# Reading a nanobody interface on a fungal PPPDE protein

The target is a PPPDE domain-containing protein from Aspergillaceae: MSSTVSICVAISASEGVYKHWGVFIDAPREEDKVFLQVAGSDGRFRYELETRDVRQSERLVELLPLYDVNVAEINSIKTVASQVTIHNEIRGWNCQDYVLDLLEALEKEAIVNSEDARYKKQKDLLHRKQEGLA

The starting binder is a nanobody (VHH): EVQLVESGGGLVQPGGSLRLSCAASGFTISKYPMSWVRQAPGKGLEWIGRILKIGATAYNPSLQSLVTISRDNSKNTLYLQMNSLRAEDTATYYCARIRSGSPFDYDYWGQGTTVTVSS

Co-folded model of the target and the binder:
């Protein structure tokens, strides 16, 4: 049995101008799958945690795998995600910024190895998909 | 200068409890994830657990029912509570600072404190 799970970014179509991002932990069992995001709109975002397989969403555009961690890290990742600052005071800050801030927090907590070559490559790909930049 | 100084070790009887301390200086303990690690005589290093900057903990599954990691940020001190001690828990216990962005890469270690479990 595998003791590792994949941390992915789920990119979905949205009603707004920009695509929606969330972090998906693709654990083997359905009940262990975790989706971490901020929901809402500019100035009114809130943290949400759901237990579901994002592949079941008709809005899913892309699932980008970033990094594999031990299953023991899942609860720590949930805790970090719940404590990432939601910057409703910053105009234009959105769910894509939240995902990038969460990844940085995981790096700083040493849950994710920021020097891992695959992670760096996949994070660069993610950065190139970011919308709303000058 | 970064320093980590463990204390609280000593002789303890089987079934007993002990709390180890790790006093940090030269940095703010809440700014880094921290680990406890032990080494039994003649054995390799064994990871006990870790506390994140945000305070969440994770433990070696074989030890998780016996140990608790905590910290007191106002005293810049990390703690390891150990319960139901057995002879196999005899070891030198170290605290270590995890280098940010690099899992299991410890950039500073304490000198260790020795726990002996014997009747």
């Amino acid at each position: 049995m595998s003791s590792t799970v994949s941390i992915c970014v789920a990119i979905s179509a949205s009603e707004g101008v920009y695509k929606h991002w969330g972090v998906f932990i693709d654990a083997p069992r359905e009940e262990d799958k975790v989706f971490l995001q901020v929901a809402g709109s500019d100035g009114r975002f809130r943290y949400e945690l759901e237990t579901r397989d994002v592949r079941q969403s008709e809005r899913l555009v892309e699932l980008l795998p970033l990094y594999d961690v031990n299953v023991a890290e899942i609860n720590s990742i949930k805790t970090v995600a719940s404590q990432v600052t939601i910057h409703n005071e910053i105009r234009g800050w959105n769910c894509q910024d939240y995902v990038l801030d969460l990844l940085e927090a995981l790096e700083k907590e040493a849950i994710v190895n920021s020097e891992d070559a695959r992670y760096k490559k996949q994070k660069d790909l993610l950065h190139r998909k970011q919308e709303g930049l000058a | 200068e970064v320093q980590l100084v463990e204390s609280g070790g000593g002789l303890v009887q089987p079934g007993g409890s002990l709390r180890l301390s790790c006093a940090a200086s030269g940095f703010t303990i809440s700014k880094y994830p921290m680990s406890w690690v032990r080494q039994a005589p003649g054995k390799g290093l064994e990871w006990i657990g870790r506390i994140l900057k945000i305070g969440a903990t994770a433990y070696n599954p074989s030890l998780q029912s016996l140990v608790t990691i905590s910290r007191d940020n106002s005293k810049n001190t990390l703690y390891l509570q150990m319960n139901s001690l057995r002879a196999e828990d005899t070891a030198t216990y170290y605290c270590a600072r995890i280098r940010s962005g690099s899992p299991f890469d410890y950039d500073y270690w304490g000198q260790g404190t020795t726990v002996t479990v014997s009747s």

The site centres on two helical stretches of the target, one running from Ala72 to Gln83 and the other carrying Lys108 and Glu109. Beside them lie a loop with Ala110, Ile111 and Asn113, and the strand residues Tyr67, Val69 and Asn70. Numbering is sequential along each chain and follows no antibody scheme.

In the starting binder, Pro33 of CDR1 rests on target Glu109. In CDR2, Arg50 forms a salt bridge with target Glu73, while Leu52 and Ile54 supply nonpolar packing. CDR3 lies along the target from Glu107 to Ser114.

Each mutant is made from the best design so far, called the template, and compared with it. All structures and binding effects here are computed, and none has been measured.

## The CDR3 edge and the CDR2 face

Ser100Gln, in CDR3, is predicted to make binding weaker. In the template, this serine hydrogen-bonds to the backbone of target Lys108. Glutamine can form such bonds too, but may be too long for this one. The mutant has no reliable modelled pose in which to check that idea, and serine stays.

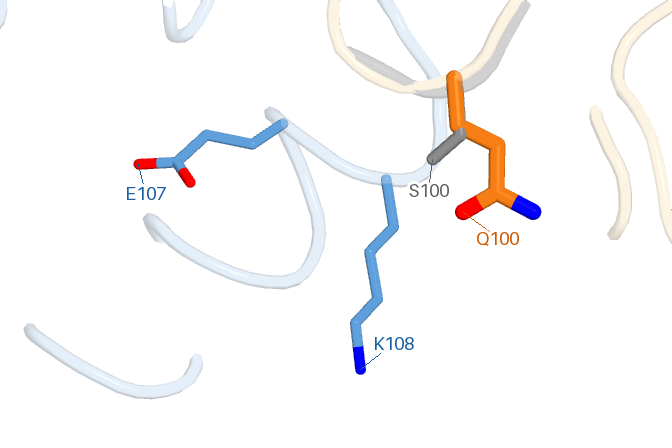
Ser100Gln near target Glu107 and Lys108, with the old side chain in gray, the new one in orange and target residues in blue. Throughout, dashed lines are the polar contacts of just the one model drawn; the description keeps to bonds found in a majority of the models.

In the mutant combining Pro33Gln, Arg50Asn, Ile54Ala and Thr57Asn, predicted recognition of the target is poorer. Asparagine lacks the charge that pairs Arg50 with target Glu73, and alanine lacks the bulk that Ile54 sets against target Thr79, Val80 and Gln83. The proline on target Glu109 also goes, as does a threonine that only grazed Ser76. With the mutant's placement uncertain, the blame cannot be divided.

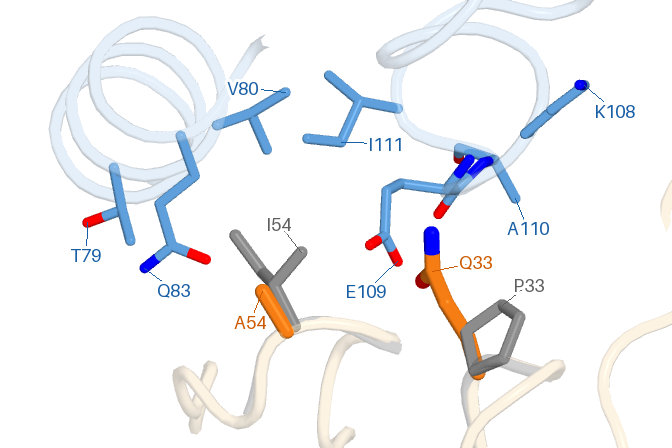
Ile54Ala and Pro33Gln laid onto the template's pose, with target Thr79, Val80, Gln83 and Glu109.

Pairing Leu52Ser with Ser100Glu weakens the computed affinity. The binder gives up a leucine that lies against target Glu109 and Ile111, and adds a negative charge near target Glu107 and Glu109. Lost packing and repulsion are both plausible causes, though no trustworthy pose emerges to support either. The starting design remains the template.

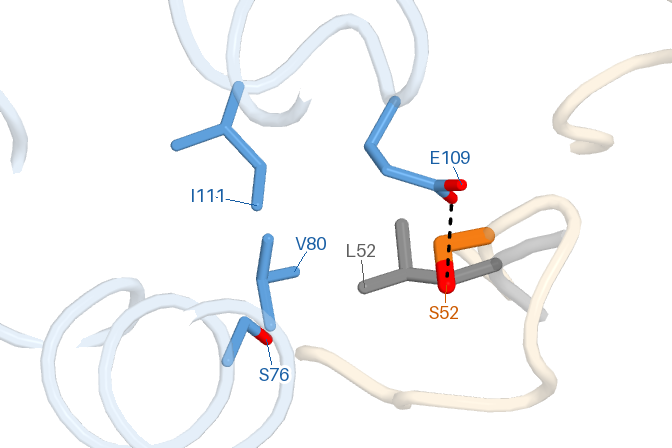
Leu52Ser among target Ser76, Val80, Glu109 and Ile111.

## Around target Lys108, Glu109 and Ala110

The binder bearing Ala58Ser and Ser102Gly is predicted to stick far better than the template. In CDR2, Ser58 just brushes target Ser76, where alanine had no steady contact. In CDR3, Ser102 only skimmed target Ala110 and Asn113, whereas Gly102 makes a backbone-to-backbone hydrogen bond with Ala110.

Glycine allows backbone shapes that other residues resist, so it may let the loop settle differently. Consistent with that, binder Ser100 releases target Lys108, and Gly101 loses its backbone pairing with target Glu107 and Ser114. Neither mutation is tested alone, and both pass into the new template.

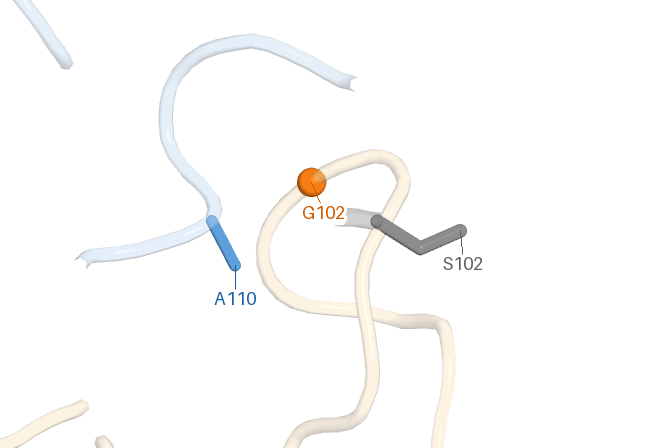
Ser102Gly beside target Ala110, with the old binder laid onto the new pose.

Lys53Leu, in CDR2, would make binding stronger on this prediction. Leucine keeps the backbone hydrogen bond and packing with target Glu109 and adds packing against Lys108, while binder Ser100 comes to rest on target Asn113. A nonpolar side chain probably suits the carbon stems of Lys108 and Glu109, and it removes a positive charge near the target's lysine. Leu53 is carried forward.

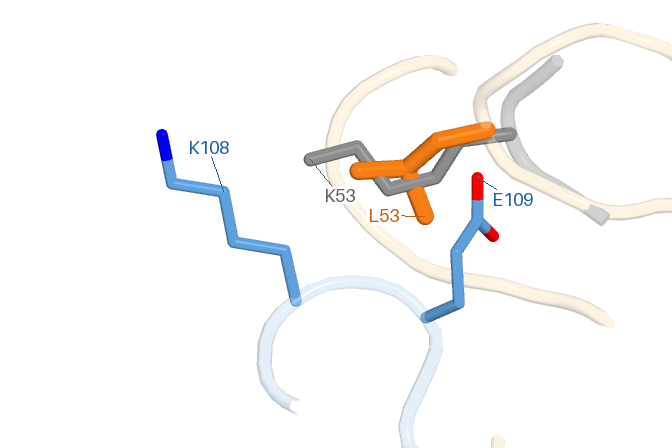
Lys53Leu next to target Lys108 and Glu109.

## Along the Glu73 helix

With Leu52Phe and Pro103Gln, modelled recognition is far poorer. Leucine lay against target Glu109, and the larger ring also reaches Ser76, Thr79 and Val80. Gln103 gains a backbone hydrogen bond to target Glu73, which proline hardly touched.

However, binder Arg50 leaves target Glu73 and Ser76 for Glu109, and Ile54 loses target Thr79. The new contacts may come at the cost of better ones, although either mutation could be responsible. Neither is kept.

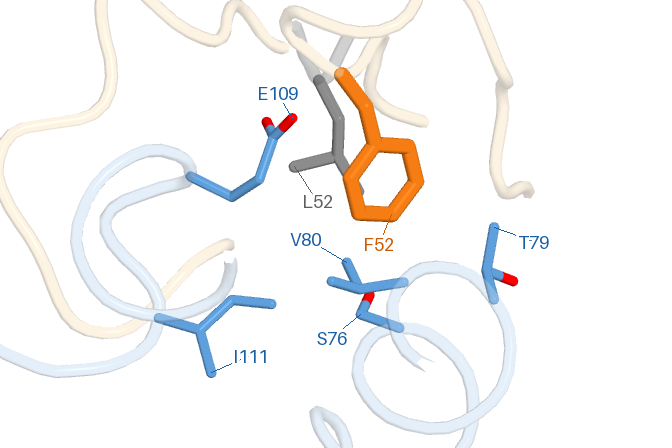
Leu52Phe with target Ser76, Thr79, Val80, Glu109 and Ile111.

Together, Pro33Arg, Arg50Tyr, Leu53Ile and Ile98Pro improve the predicted affinity. Where proline simply rested on target Glu109, Arg33 takes over the salt bridge to Glu73, hydrogen-bonds to the backbones of Glu109 and Ala110, and lies against Ile111. Tyr50 meets target Glu73 with a hydrogen bond and packing. Ile53 holds target Glu109 but lets go of Lys108, and Pro98 only grazes target Ala110, as isoleucine did.

The pose shifts as well. Framework Trp47 now meets target Ala72, Leu52 meets target Ser76, and Ile54 leaves target Thr79. The backbone bond that binder Gly102 made to Ala110 passes to Ser100. All four mutations enter the template and share the credit.

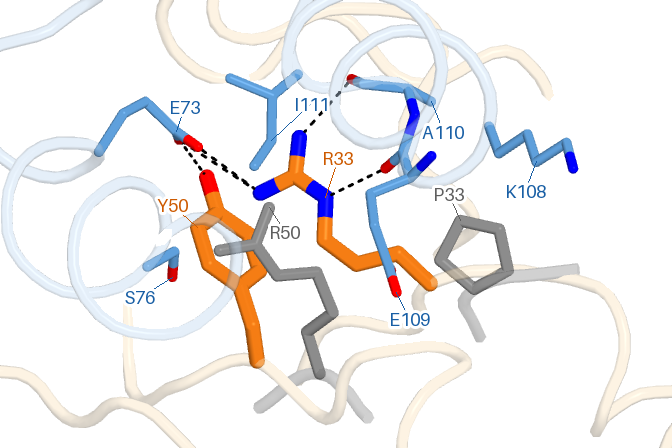
Pro33Arg and Arg50Tyr with target Glu73, Ser76 and Lys108 through Ile111.

A binder carrying Tyr50Arg, Ile53Val, Ser58Ala and Pro103Asp is expected to hold the target far less well than the template. Arg50 loses tyrosine's grip on target Glu73 and merely skims Ser76 and Thr79, perhaps because binder Arg33 already claims that charge. Asp103 loses proline's packing on target Asn70, and Trp47 comes off target Ala72. Val53 keeps isoleucine's contacts, while Ala58 gives up only faint ones. Positions 50 and 103 look the likelier culprits, and the template stands.

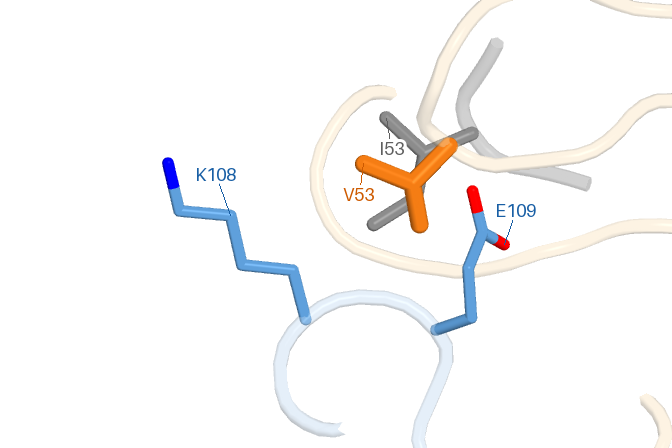
Ile53Val beside target Lys108 and Glu109.

Ile53Tyr, Ile54Thr, Ser58His and Ser100Arg are jointly predicted to make binding much weaker. Tyr53 preserves the contacts with target Glu109. His58 settles against target Asn75 and Ser76 and hydrogen-bonds to Thr79. Arg100 trades the backbone bond with target Ala110 for packing on Asn113 and a salt bridge to Glu115. Thr54 gains a hydrogen bond to target Gln83 but loses Val80. The added polar contacts apparently cannot repay the lost packing and backbone pairing, and the set is dropped.

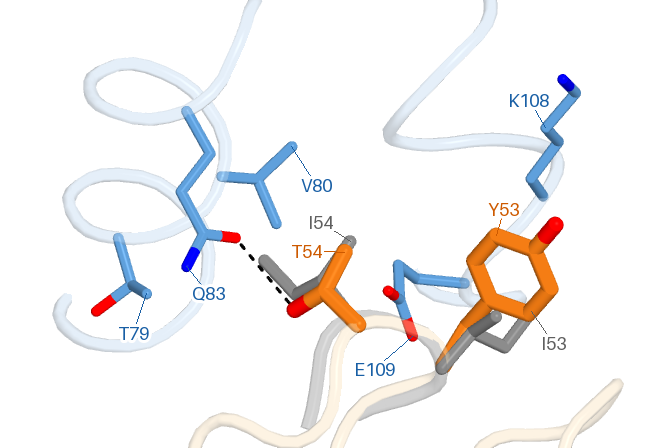
Ile54Thr and Ile53Tyr with target Thr79, Val80, Gln83, Lys108 and Glu109.

## The CDR3 backbone and CDR1

In the Gly101Leu mutant, computed recognition is far poorer. The template's Gly101 makes backbone-to-backbone hydrogen bonds with target Asn70, Ala110 and Ile111, linking the strand to the loop. So close an approach probably leaves no room for leucine, though the mutant cannot be placed with confidence. Glycine stays.

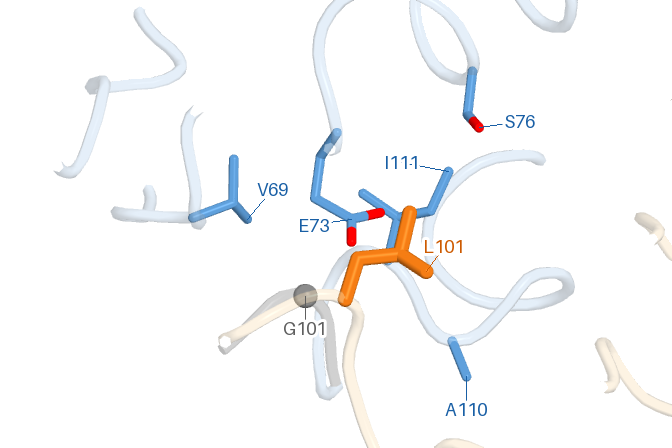
Gly101Leu laid onto the template's pose, with target Val69, Glu73, Ser76, Ala110 and Ile111.

Arg33Pro with Arg99Lys sharply weakens the predicted affinity. Proline returns to resting on target Glu109, without arginine's salt bridge to Glu73, its bonds to the target backbone or its contact with Ile111. Binder Tyr50 also stops packing against Glu73. Position 99 in CDR3 makes only glancing contact with either side chain, so losing Arg33 is the likelier cause. The template is unchanged.

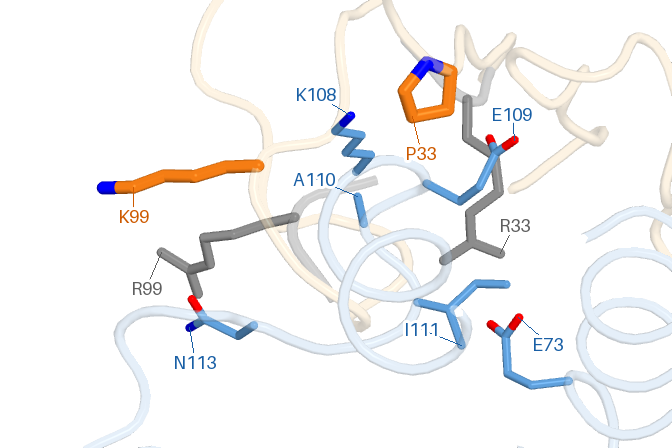
Arg33Pro and Arg99Lys with target Glu73, Lys108 through Ile111, and Asn113.

The binder bearing Gly101Thr is modelled as sticking far worse than the template. Threonine loses glycine's backbone bonds and only brushes target Tyr67 and Asn113, while neighbouring Ser100 loses its bond to target Ala110. Since a polar side chain and a nonpolar one both fare badly here, the constraint is probably space or backbone shape. Glycine is again retained.

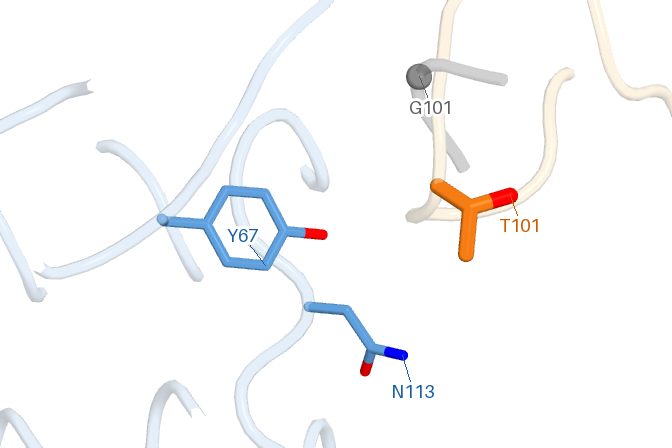
Gly101Thr near target Tyr67 and Asn113, with the old binder laid onto the new pose.

Combining Arg33Pro, Tyr50Arg, Pro98Ile and Arg99Lys would leave predicted binding about the same. Pro33 again rests on target Glu109, but now Arg50 restores the salt bridge to Glu73 and hydrogen-bonds to Ser76. The pose shifts, with binder Gly102 replacing Ser100 as a partner of target Ala110. Ile98 and Lys99 stay at the fringe, and the template is kept.

Arg33Pro and Arg99Lys are costly as a pair yet tolerated in this company, which suggests that Glu73 can take its arginine from either binder position. It also cautions against crediting Arg33 and Tyr50 alone for the earlier gain.

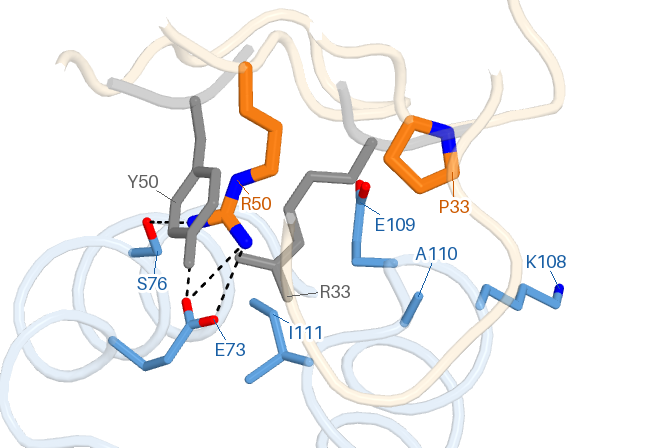
Arg33Pro and Tyr50Arg with target Glu73, Ser76 and Lys108 through Ile111.

## The patch at target Val80 and Gln83

In the Ile54Ser mutant, predicted recognition is far poorer. Serine hydrogen-bonds to target Gln83 but loses isoleucine's packing on Val80 and Gln83, along with the backbone bond to Glu109. Binder Ser100 also loses its bond to target Ala110. This single mutation isolates the value of Ile54, whose nonpolar bulk probably helps seat the binder, and isoleucine stays.

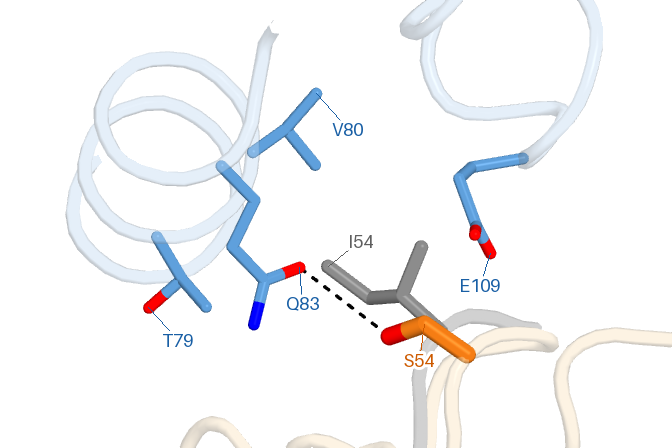
Ile54Ser with target Thr79, Val80, Gln83 and Glu109.

Arg33Val with Ile54Val greatly lowers the expected affinity. Valine at 33 cannot reproduce arginine's salt bridge or side-chain hydrogen bonds, and at 54 it offers target Val80 and Gln83 one carbon less. No dependable pose is available and the two effects cannot be separated. Neither mutation is adopted.

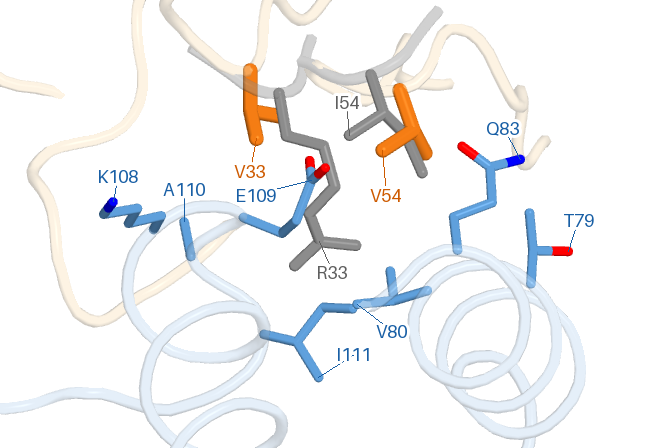
Ile54Val and Arg33Val with target Thr79, Val80, Gln83 and Lys108 through Ile111.

## The whole interface

The best design carries Pro33Arg, Arg50Tyr, Lys53Ile, Ala58Ser, Ile98Pro and Ser102Gly. It is predicted to bind far better than the start, and its interface is modelled with confidence.

Its sequence is: EVQLVESGGGLVQPGGSLRLSCAASGFTISKYRMSWVRQAPGKGLEWIGYILIIGATSYNPSLQSLVTISRDNSKNTLYLQMNSLRAEDTATYYCARPRSGGPFDYDYWGQGTTVTVSS

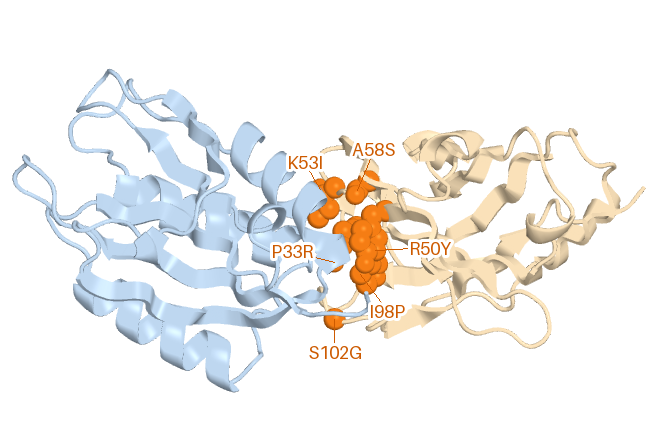
The final complex, with the target in pale blue, the binder in pale orange and side chains that differ from the start as orange spheres.

The predictions favor a binder that gives target Glu73 one well-placed arginine. Arg33 with Tyr50 does this while also bonding to the target backbone at Glu109 and Ala110, and Pro33 with Arg50 can serve about as well. Mutants with arginine at both positions or at neither fare worse, though each carries other changes.

In CDR2, they favor nonpolar side chains: Leu52 against target Ser76 and Glu109, leucine or isoleucine at 53 against Glu109, and Ile54 against Val80 and Gln83. In CDR3, they favor small residues that let the backbone approach the target, above all Gly101. On less direct evidence, Ser100 and Gly102 suit its flanks, with Pro103 resting on target Asn70.

The changes to avoid, on these predictions, are a side chain at binder position 101, a small polar residue at 54, and extra bulk or polar contacts gained at the expense of the Glu73 salt bridge or the backbone bonds around target Ala110.